Designing a nanobody against a bacterial glutaredoxin

The target is a bacterial glutaredoxin, a member of a family of small thiol redox proteins, and the binder is a 118-residue nanobody.

Target sequence: MRQAEVVVYLSRSCFYCIRAKHLLHNKGVSYASIIVDSDPALWDEMEARSGRSTVPQIFIDKHPIGGFSDMAELDRQGLLNPLLFPTTD

Starting nanobody: QVQLVESGGGLVQAGGSLRLSCVVSGSVPRHHITGWYRQAPGKQRELVAAILGEDLIVYVDSVKGRFTISKDNAKKTVYLQMNSLKPEDTADYFCNLIQINLPGSSVWGQGTQVTVSS

This is the structural model for those sequences.
């Protein structure tokens, strides 16, 4: 079992970004942070990849899974752990 | 606006195989998750397998090595190939599509019954 690549677009003054980081921490997941504060190019990059202009936006193995509420819902449905810790075939 | 229609369920003996199909119609957003869930009598619905976008595939442990999820974009169809079926695989199987970053956007099919006899 391996950990997927996790990337989070976030800002420093964002409550849901804190909640997203907390959920990932509780799963024992390492992730890369892309801080979008005052950087229009990073905001544009986030919007191009996710289709949304809000933070946070979470990517697992380069696939967008949405913001905090989307990630929490995947967790409730039992889909988040298999995404974070895929089995090798 | 998105609609899902499952087919391929039925009665099969233990050790047998079935292939479920889920035909997707309507406008599918670029960022989506398609998957199969199942619900046995008296139990909660559970994930079986899912595909994020085009190529990120996940399975639950109980079906790994026996079930294969795939899709055919030309036919707008998601498949679940179920091999080495066991009586505990008996359930209603549901196709699901999640539209990422669209609250309340999960769409379910009507389900297809799989019954595995011993």
């Amino acid at each position: 079992m391996r950990q997927a690549e996790v990337v989070v677009y976030l800002s420093r003054s964002c409550f849901y970004c804190i909640r997203a980081k907390h959920l990932l921490h509780n799963k024992g997941v390492s992730y890369a942070s892309i801080i979008v504060d005052s950087d229009p190019a990073l905001w544009d990059e986030m919007e191009a990849r996710s289709g949304r202009s809000t933070v946070p936006q979470i990517f697992i193995d380069k696939h967008p899974i949405g913001g905090f509420s989307d990630m929490a819902e995947l967790d409730r449905q039992g889909l988040l752990n298999p995404l974070l810790f895929p089995t090798t075939d | 606006q998105v609609q899902l229609v499952e087919s391929g369920g039925g009665l099969v003996q233990a050790g047998g195989s079935l292939r479920l199909s889920c035909v997707v119609s309507g406008s599918v957003p670029r960022h989506h998750i398609t998957g199969w869930y199942r619900q046995a009598p008296g139990k909660q619905r559970e994930l079986v397998a899912a595909i994020l976008g085009e190529d990120l595939i996940v399975y639950v442990d109980s079906v790994k090595g026996r079930f294969t999820i795939s899709k055919d974009n030309a036919k707008k169809t998601v498949y679940l190939q179920m091999n080495s079926l066991k009586p505990e695989d008996t359930a209603d199987y549901f196709c699901n599509l999640i539209q990422i970053n669209l609250p309340g956007s999960s769409v379910w099919g009507q389900g297809t019954q799989v019954t595995v006899s011993s």

Residues are numbered sequentially along each chain, not by an antibody scheme. The target's site combines strand residues His63, Pro64 and Ile65 with nonpolar helix residues Leu74, Leu79, Pro82 and Leu83, alongside polar Arg52, Asp70, Glu73 and Gln77. The nanobody meets it with its three binding loops, CDR1 to CDR3, and part of its framework.

Every structure here, and every gain, loss or lack of change, is estimated by computation and not measured. Each trial is made on the running best and compared with it.

1. What does Ile100→Phe do in the binder's CDR3? The modelled interaction gets stronger. Isoleucine lies against target Pro64 and Ile65, whereas phenylalanine gives up Pro64, keeps Ile65 and reaches Asp70 and Leu74. The ring plausibly covers more nonpolar surface in this version of the loop. The swap is carried forward.

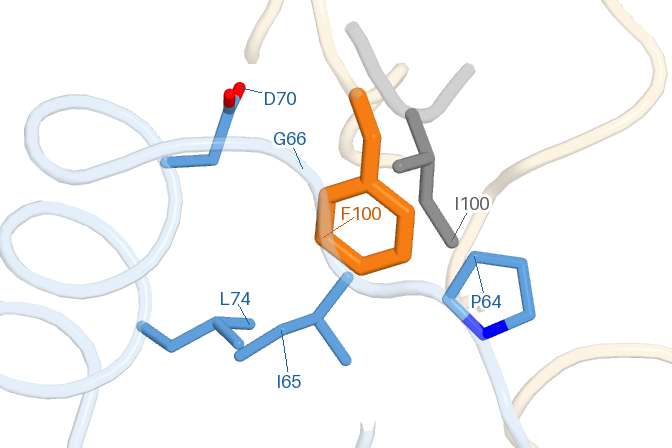
Ile100→Phe is shown near target Pro64, Ile65, Asp70 and Leu74, with the old side chain gray, the new one orange and target residues blue. Throughout, dashed lines are the polar contacts of just the one model drawn; the text follows the consensus of the predictions, so the two can differ.

2. How does Val58→Ile fare in CDR2? Computed binding stays about level. Both branched, nonpolar side chains rest on target Pro82 and Leu83, so the extra carbon finds no new partner. Valine stays.

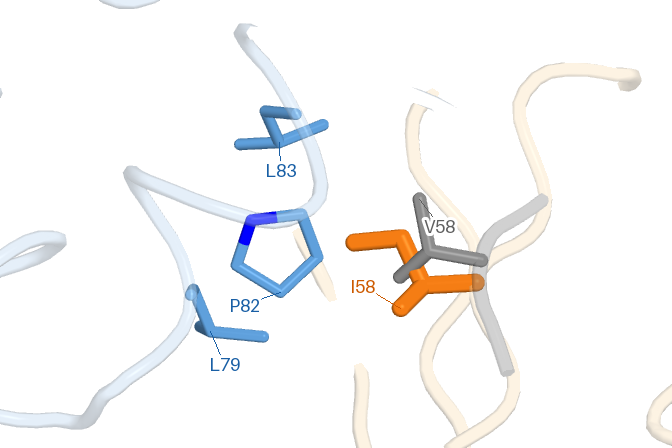
Val58→Ile is shown with target Leu79, Pro82 and Leu83.

3. What comes of combining Arg30→His, Leu56→Val and Ser106→Arg, one in each loop? The design is far less likely to bind, by the model, and cannot be placed reliably on the target. Beforehand, binder Leu56 leans on target His63, while Arg30 only grazes target Ser50 and Gly51, and Ser106 grazes Glu73 and Gln77. No single swap can be blamed, and all are dropped.

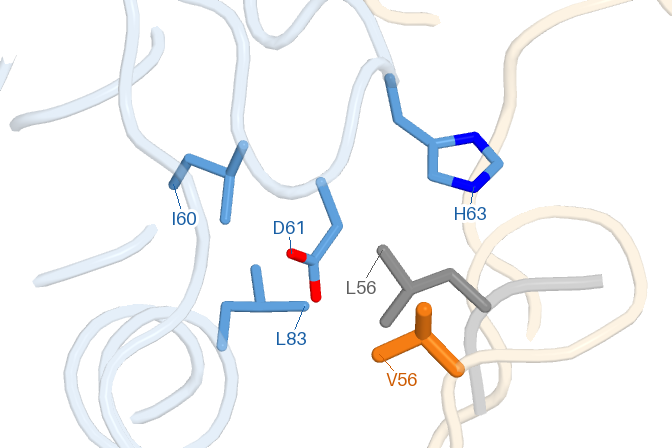
Leu56→Val is shown with target Ile60, Asp61, His63 and Leu83.

4. What happens with Asn101→Met in CDR3? Computed binding goes down sharply. Asparagine sits against target Arg52 and hydrogen-bonds to Gln57, while its backbone bonds to Asp70. Methionine keeps only a faint contact with Arg52. A long, nonpolar side chain seems to unseat the loop from this polar patch, and the swap is discarded.

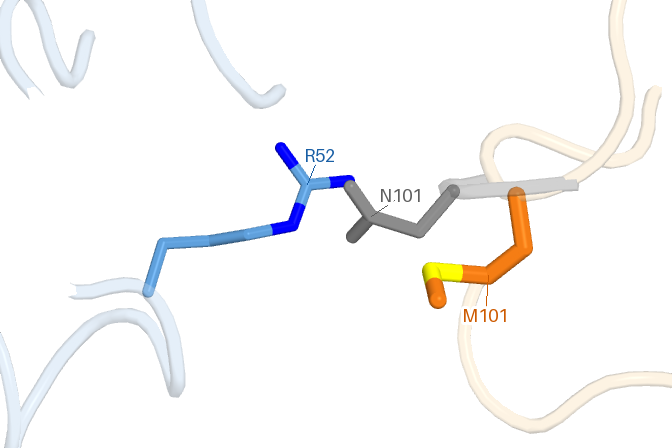
Asn101→Met is shown beside target Arg52, with the old binder laid onto the new pose.

5. Does Ile33→Val in CDR1 make a difference? The predicted effect is neutral. The shorter side chain holds on to target Leu79 but loses Leu83, a contact that appears dispensable here. The running best keeps isoleucine.

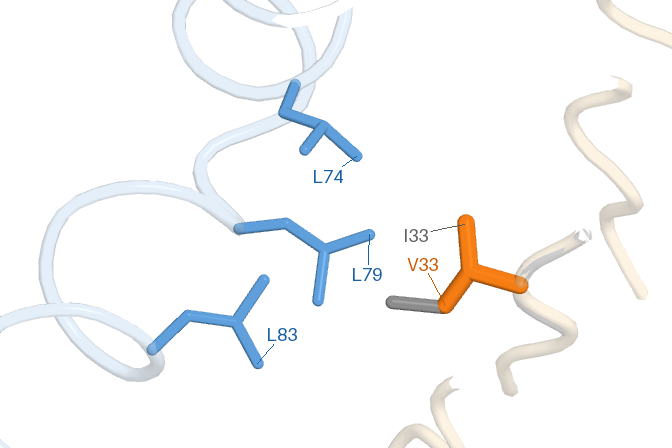
Ile33→Val is shown with target Leu74, Leu79 and Leu83.

6. And His31→Gln, also in CDR1? The modelled interface is about as good as before. Like histidine, glutamine hydrogen-bonds to the backbone of target Ser50 and rests against Pro64. A similar reach and a hydrogen-bond donor probably let it fill the same role. Histidine is retained.

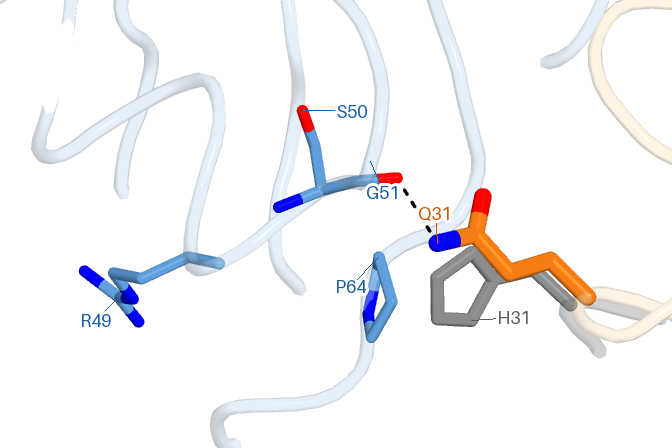
His31→Gln is shown with target Arg49, Ser50, Gly51 and Pro64.

7. How do Ala50→Phe and Asp55→Glu in CDR2 fare together with Leu102→Met in CDR3? The predicted effect is strongly negative, and no dependable bound arrangement emerges. In the running best, binder Asp55 hydrogen-bonds to target His63, while Ala50 just brushes target Leu79 and Leu102 brushes Asp70. Crowding by the new ring is one possibility, but the swaps cannot be separated. None is kept.

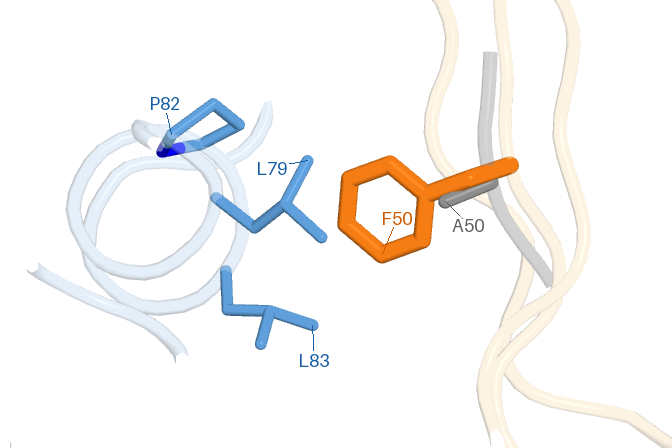
Ala50→Phe is shown with target Leu79, Pro82 and Leu83.

8. What follows from Leu52→Ala in CDR2? The modelled interaction gets weaker. Leucine spans target His63, Ile65 and Leu83, whereas alanine scarcely reaches His63. Binder Leu56 picks up target Leu83, but that apparently does not replace the lost nonpolar bulk. Leucine remains.

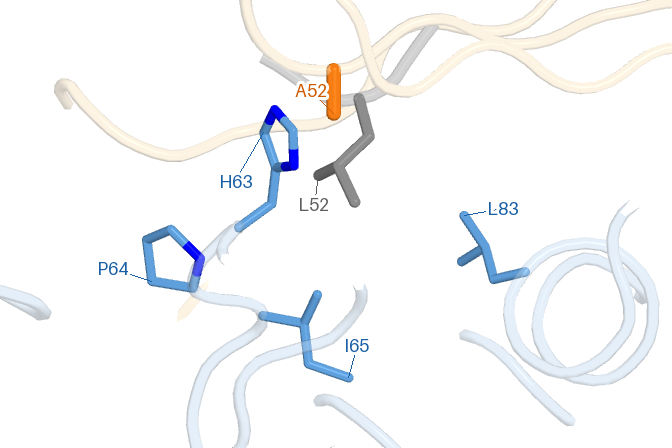
Leu52→Ala is shown with target His63, Pro64, Ile65 and Leu83.

9. Where does Leu56→Phe in CDR2 lead? The design is about as likely to bind, by the model. Leucine contacts target His63, and the ring adds Ile60, Asp61, Leu83 and Pro86. There is evidently room for it, but a wider footprint need not bring a predicted gain. The running best is unchanged.

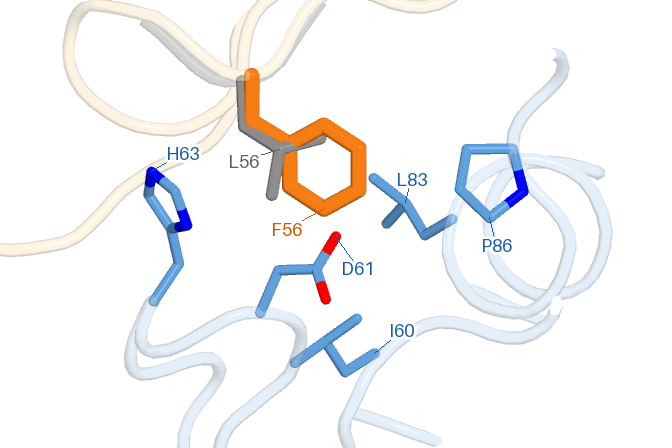
Leu56→Phe is shown with target Ile60, Asp61, His63, Leu83 and Pro86.

10. What is the effect of Gln99→Asn in CDR3? The modelled interface deteriorates. Either amide only skims target Asp70, so direct contacts do not explain it. Other contacts shift, and those lost include binder Tyr37's hydrogen bond to the backbone of target Gln77 and binder Asn101's packing against Arg52. The shorter side chain may alter how the loop sits, and it is not adopted.

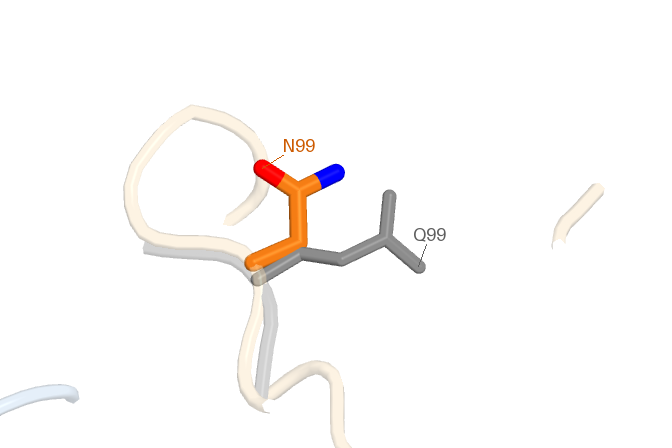
Gln99→Asn is shown, with no target residue close enough to be drawn.

11. What does Leu56→Ser do in CDR2? Computed binding goes down steeply, and the model finds no trustworthy placement. Small, polar serine replaces the leucine that lies against target His63. Since phenylalanine is tolerated, this position seems to need a sizeable nonpolar side chain. Leucine stays.

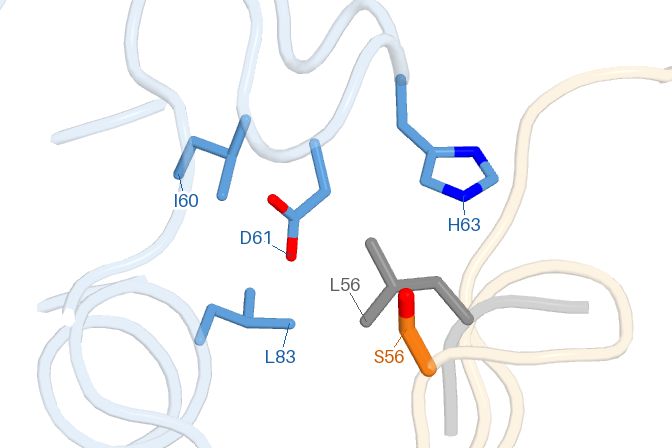
Leu56→Ser is shown with target Ile60, Asp61, His63 and Leu83.

12. How does Ala50→Val in CDR2 turn out? The modelled interaction gets much weaker. Valine presses on target Leu79, which alanine only brushes. However, binder Ile33 loses Leu79, binder Leu52 loses target Ile65, and binder Tyr37 loses its backbone partner at target Gln77. The added bulk may wedge the surfaces apart, which would also fit the phenylalanine combination. Alanine is kept.

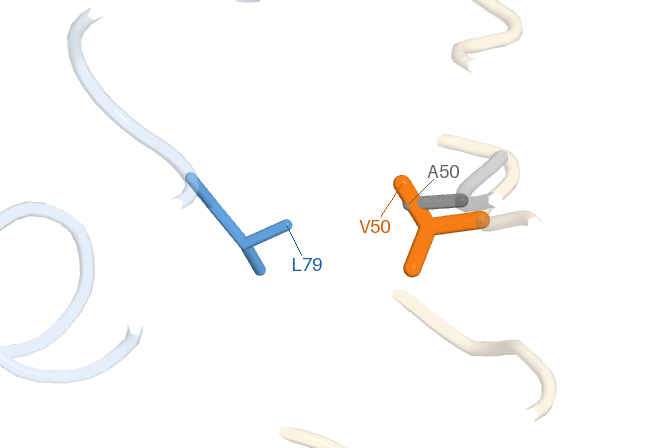
Ala50→Val is shown beside target Leu79.

13. What about Gln99→His in CDR3? The predicted effect is negative. Histidine, like glutamine, hardly meets target Asp70, and the contacts offer no clear explanation. With asparagine also faring worse, glutamine may help shape the loop, and it stays in place.

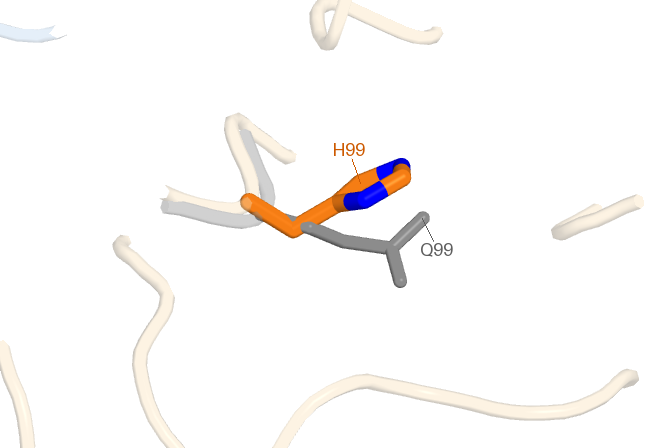
Gln99→His is shown, with no target residue near enough to appear.

14. What does Pro103→Gly bring to CDR3? The modelled interface improves. Proline has no lasting contact with the target, and glycine only grazes target Ser69 and Asp70, but the neighbors gain. Binder Gly104 makes a backbone hydrogen bond to target Asp70, binder Ser106 bonds to Glu73, and binder Ile98 meets Leu74. Removing proline's rigid ring probably lets the loop settle along the target's helix. This becomes the running best.

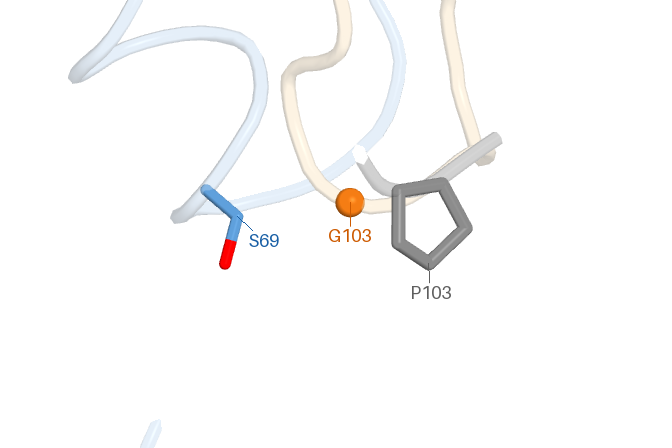
Pro103→Gly is shown beside target Ser69.

15. How do Asn101→Gly, Leu102→Tyr and Ser106→Thr act together in CDR3? Computed binding goes up. Glycine gives up asparagine's packing against target Arg52 and its bond to Gln57, yet keeps the backbone hydrogen bonds to Arg52 and Asp70. Tyrosine, like leucine, only skims Asp70, and threonine preserves serine's bond to Glu73. The contacts do not explain the gain, and no one swap can take the credit. Set beside the methionine trial, this suggests that backbone bonding matters most at position 101. All three are carried forward.

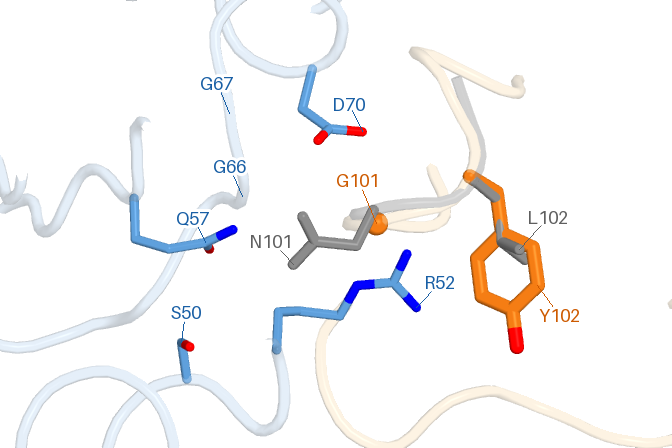
Asn101→Gly and Leu102→Tyr are shown with target residues including Arg52, Gln57 and Asp70.

16. What results from Gly53→Asp in CDR2? The design is less likely to bind, by the model. Aspartate hydrogen-bonds to target His63, which glycine hardly reaches, but binder Asp55 loses its own bond to that histidine. The two nearby acids may compete for one partner and repel each other. Glycine is retained.

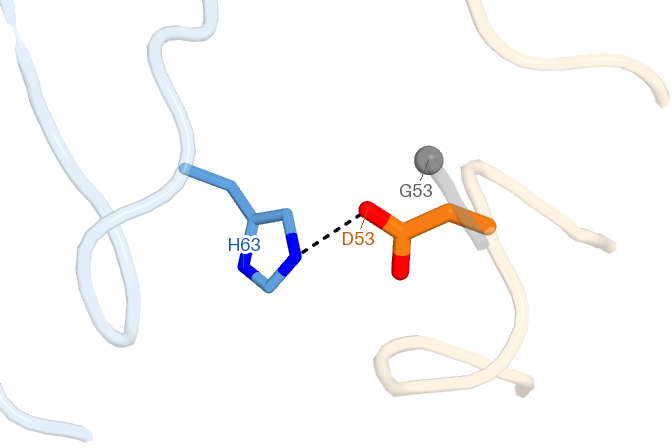
Gly53→Asp is shown beside target His63.

17. What does Phe100→Ile do in the present CDR3? The predicted effect is positive. Isoleucine keeps target Ile65 and gives up the ring's contacts with Asp70 and Leu74, and binder Thr106 loses its bond to Glu73. Meanwhile CDR1 gains hydrogen bonds, from binder Arg30 and His31 to the backbones of target Ala48 and Arg49 respectively. This reverses the first trial, so the preferred size here seems to depend on the surrounding loop, which has since been remodelled. Isoleucine joins the running best.

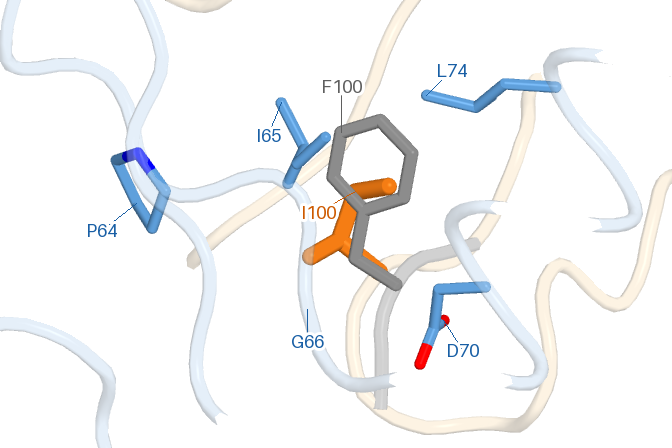
Phe100→Ile is shown with target Pro64, Ile65, Gly66, Asp70 and Leu74.

18. How does Ile33→Val in CDR1 fare in this setting? Again, the modelled interaction holds roughly steady. Isoleucine now nestles against target Leu74 and Leu79, while valine only brushes them. The position seems to tolerate slight shortening, and isoleucine stays.

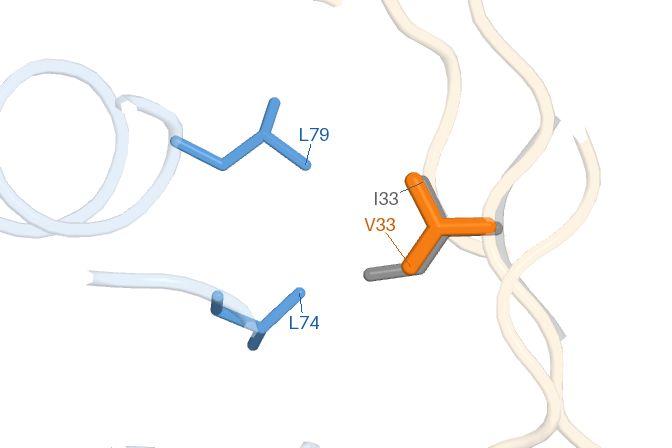
Ile33→Val is shown with target Leu74 and Leu79.

19. What happens when Arg30→Lys, Val58→Glu and Tyr102→Val are made together across the three loops? The modelled interface deteriorates badly. Lysine loses arginine's bond to the backbone of target Ala48, glutamate keeps target Pro82 but loses Leu83, and valine lacks tyrosine's backbone bond to target Asp70. Binder His31 and Tyr37 also lose hydrogen bonds. A charge on the nonpolar patch is a plausible cost, but no swap is isolated. All are dropped.

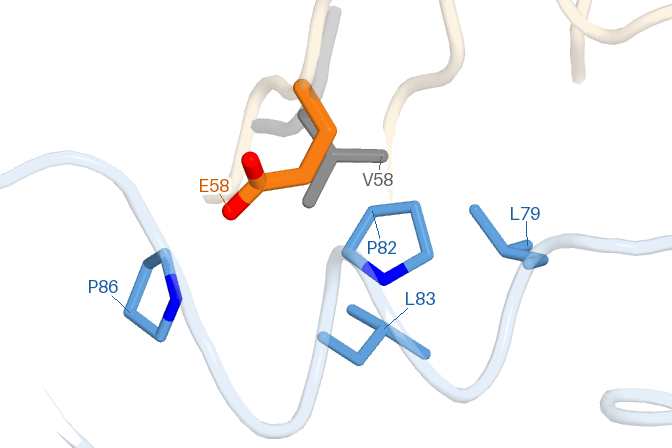
Val58→Glu is shown with target Leu79, Pro82, Leu83 and Pro86.

The overall best is the design from trial 17, which has a confidently predicted interface and is far more likely to bind, by the model, than the start. It carries Asn101→Gly, Leu102→Tyr, Pro103→Gly and Ser106→Thr, with position 100 back at isoleucine.

Final nanobody: QVQLVESGGGLVQAGGSLRLSCVVSGSVPRHHITGWYRQAPGKQRELVAAILGEDLIVYVDSVKGRFTISKDNAKKTVYLQMNSLKPEDTADYFCNLIQIGYGGSTVWGQGTQVTVSS

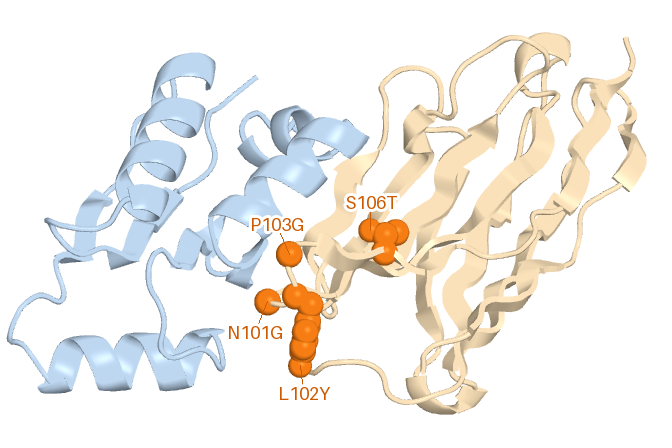
The whole final complex is shown, with the target pale blue, the binder pale orange and side chains that differ from the start as orange spheres.

Against this target, the predictions favor a flexible CDR3 that offers its backbone to the polar patch. Binder residues 101 to 104 all hydrogen-bond that way to target Asp70, and Gly101 also bonds to Arg52. Glycine suits position 103, glutamine is preferred at 99, and position 100 takes a nonpolar side chain against target Ile65, sized to suit the loop.

The predictions also favor nonpolar cover elsewhere: binder Ile33 or valine by target Leu74 and Leu79, Leu52 by His63 and Leu83, Leu56 or phenylalanine by His63, and Val58 or isoleucine by Pro82 and Leu83. Hydrogen bonds complete the interface, from binder Arg30 and His31 to the target's backbone, from Asp55 to target His63, and from Tyr37, Asn96 and Thr106 to target Gln77. The model disfavors extra bulk at binder position 50, alanine at 52, a second acid at 53, a small polar residue at 56 and methionine at 101.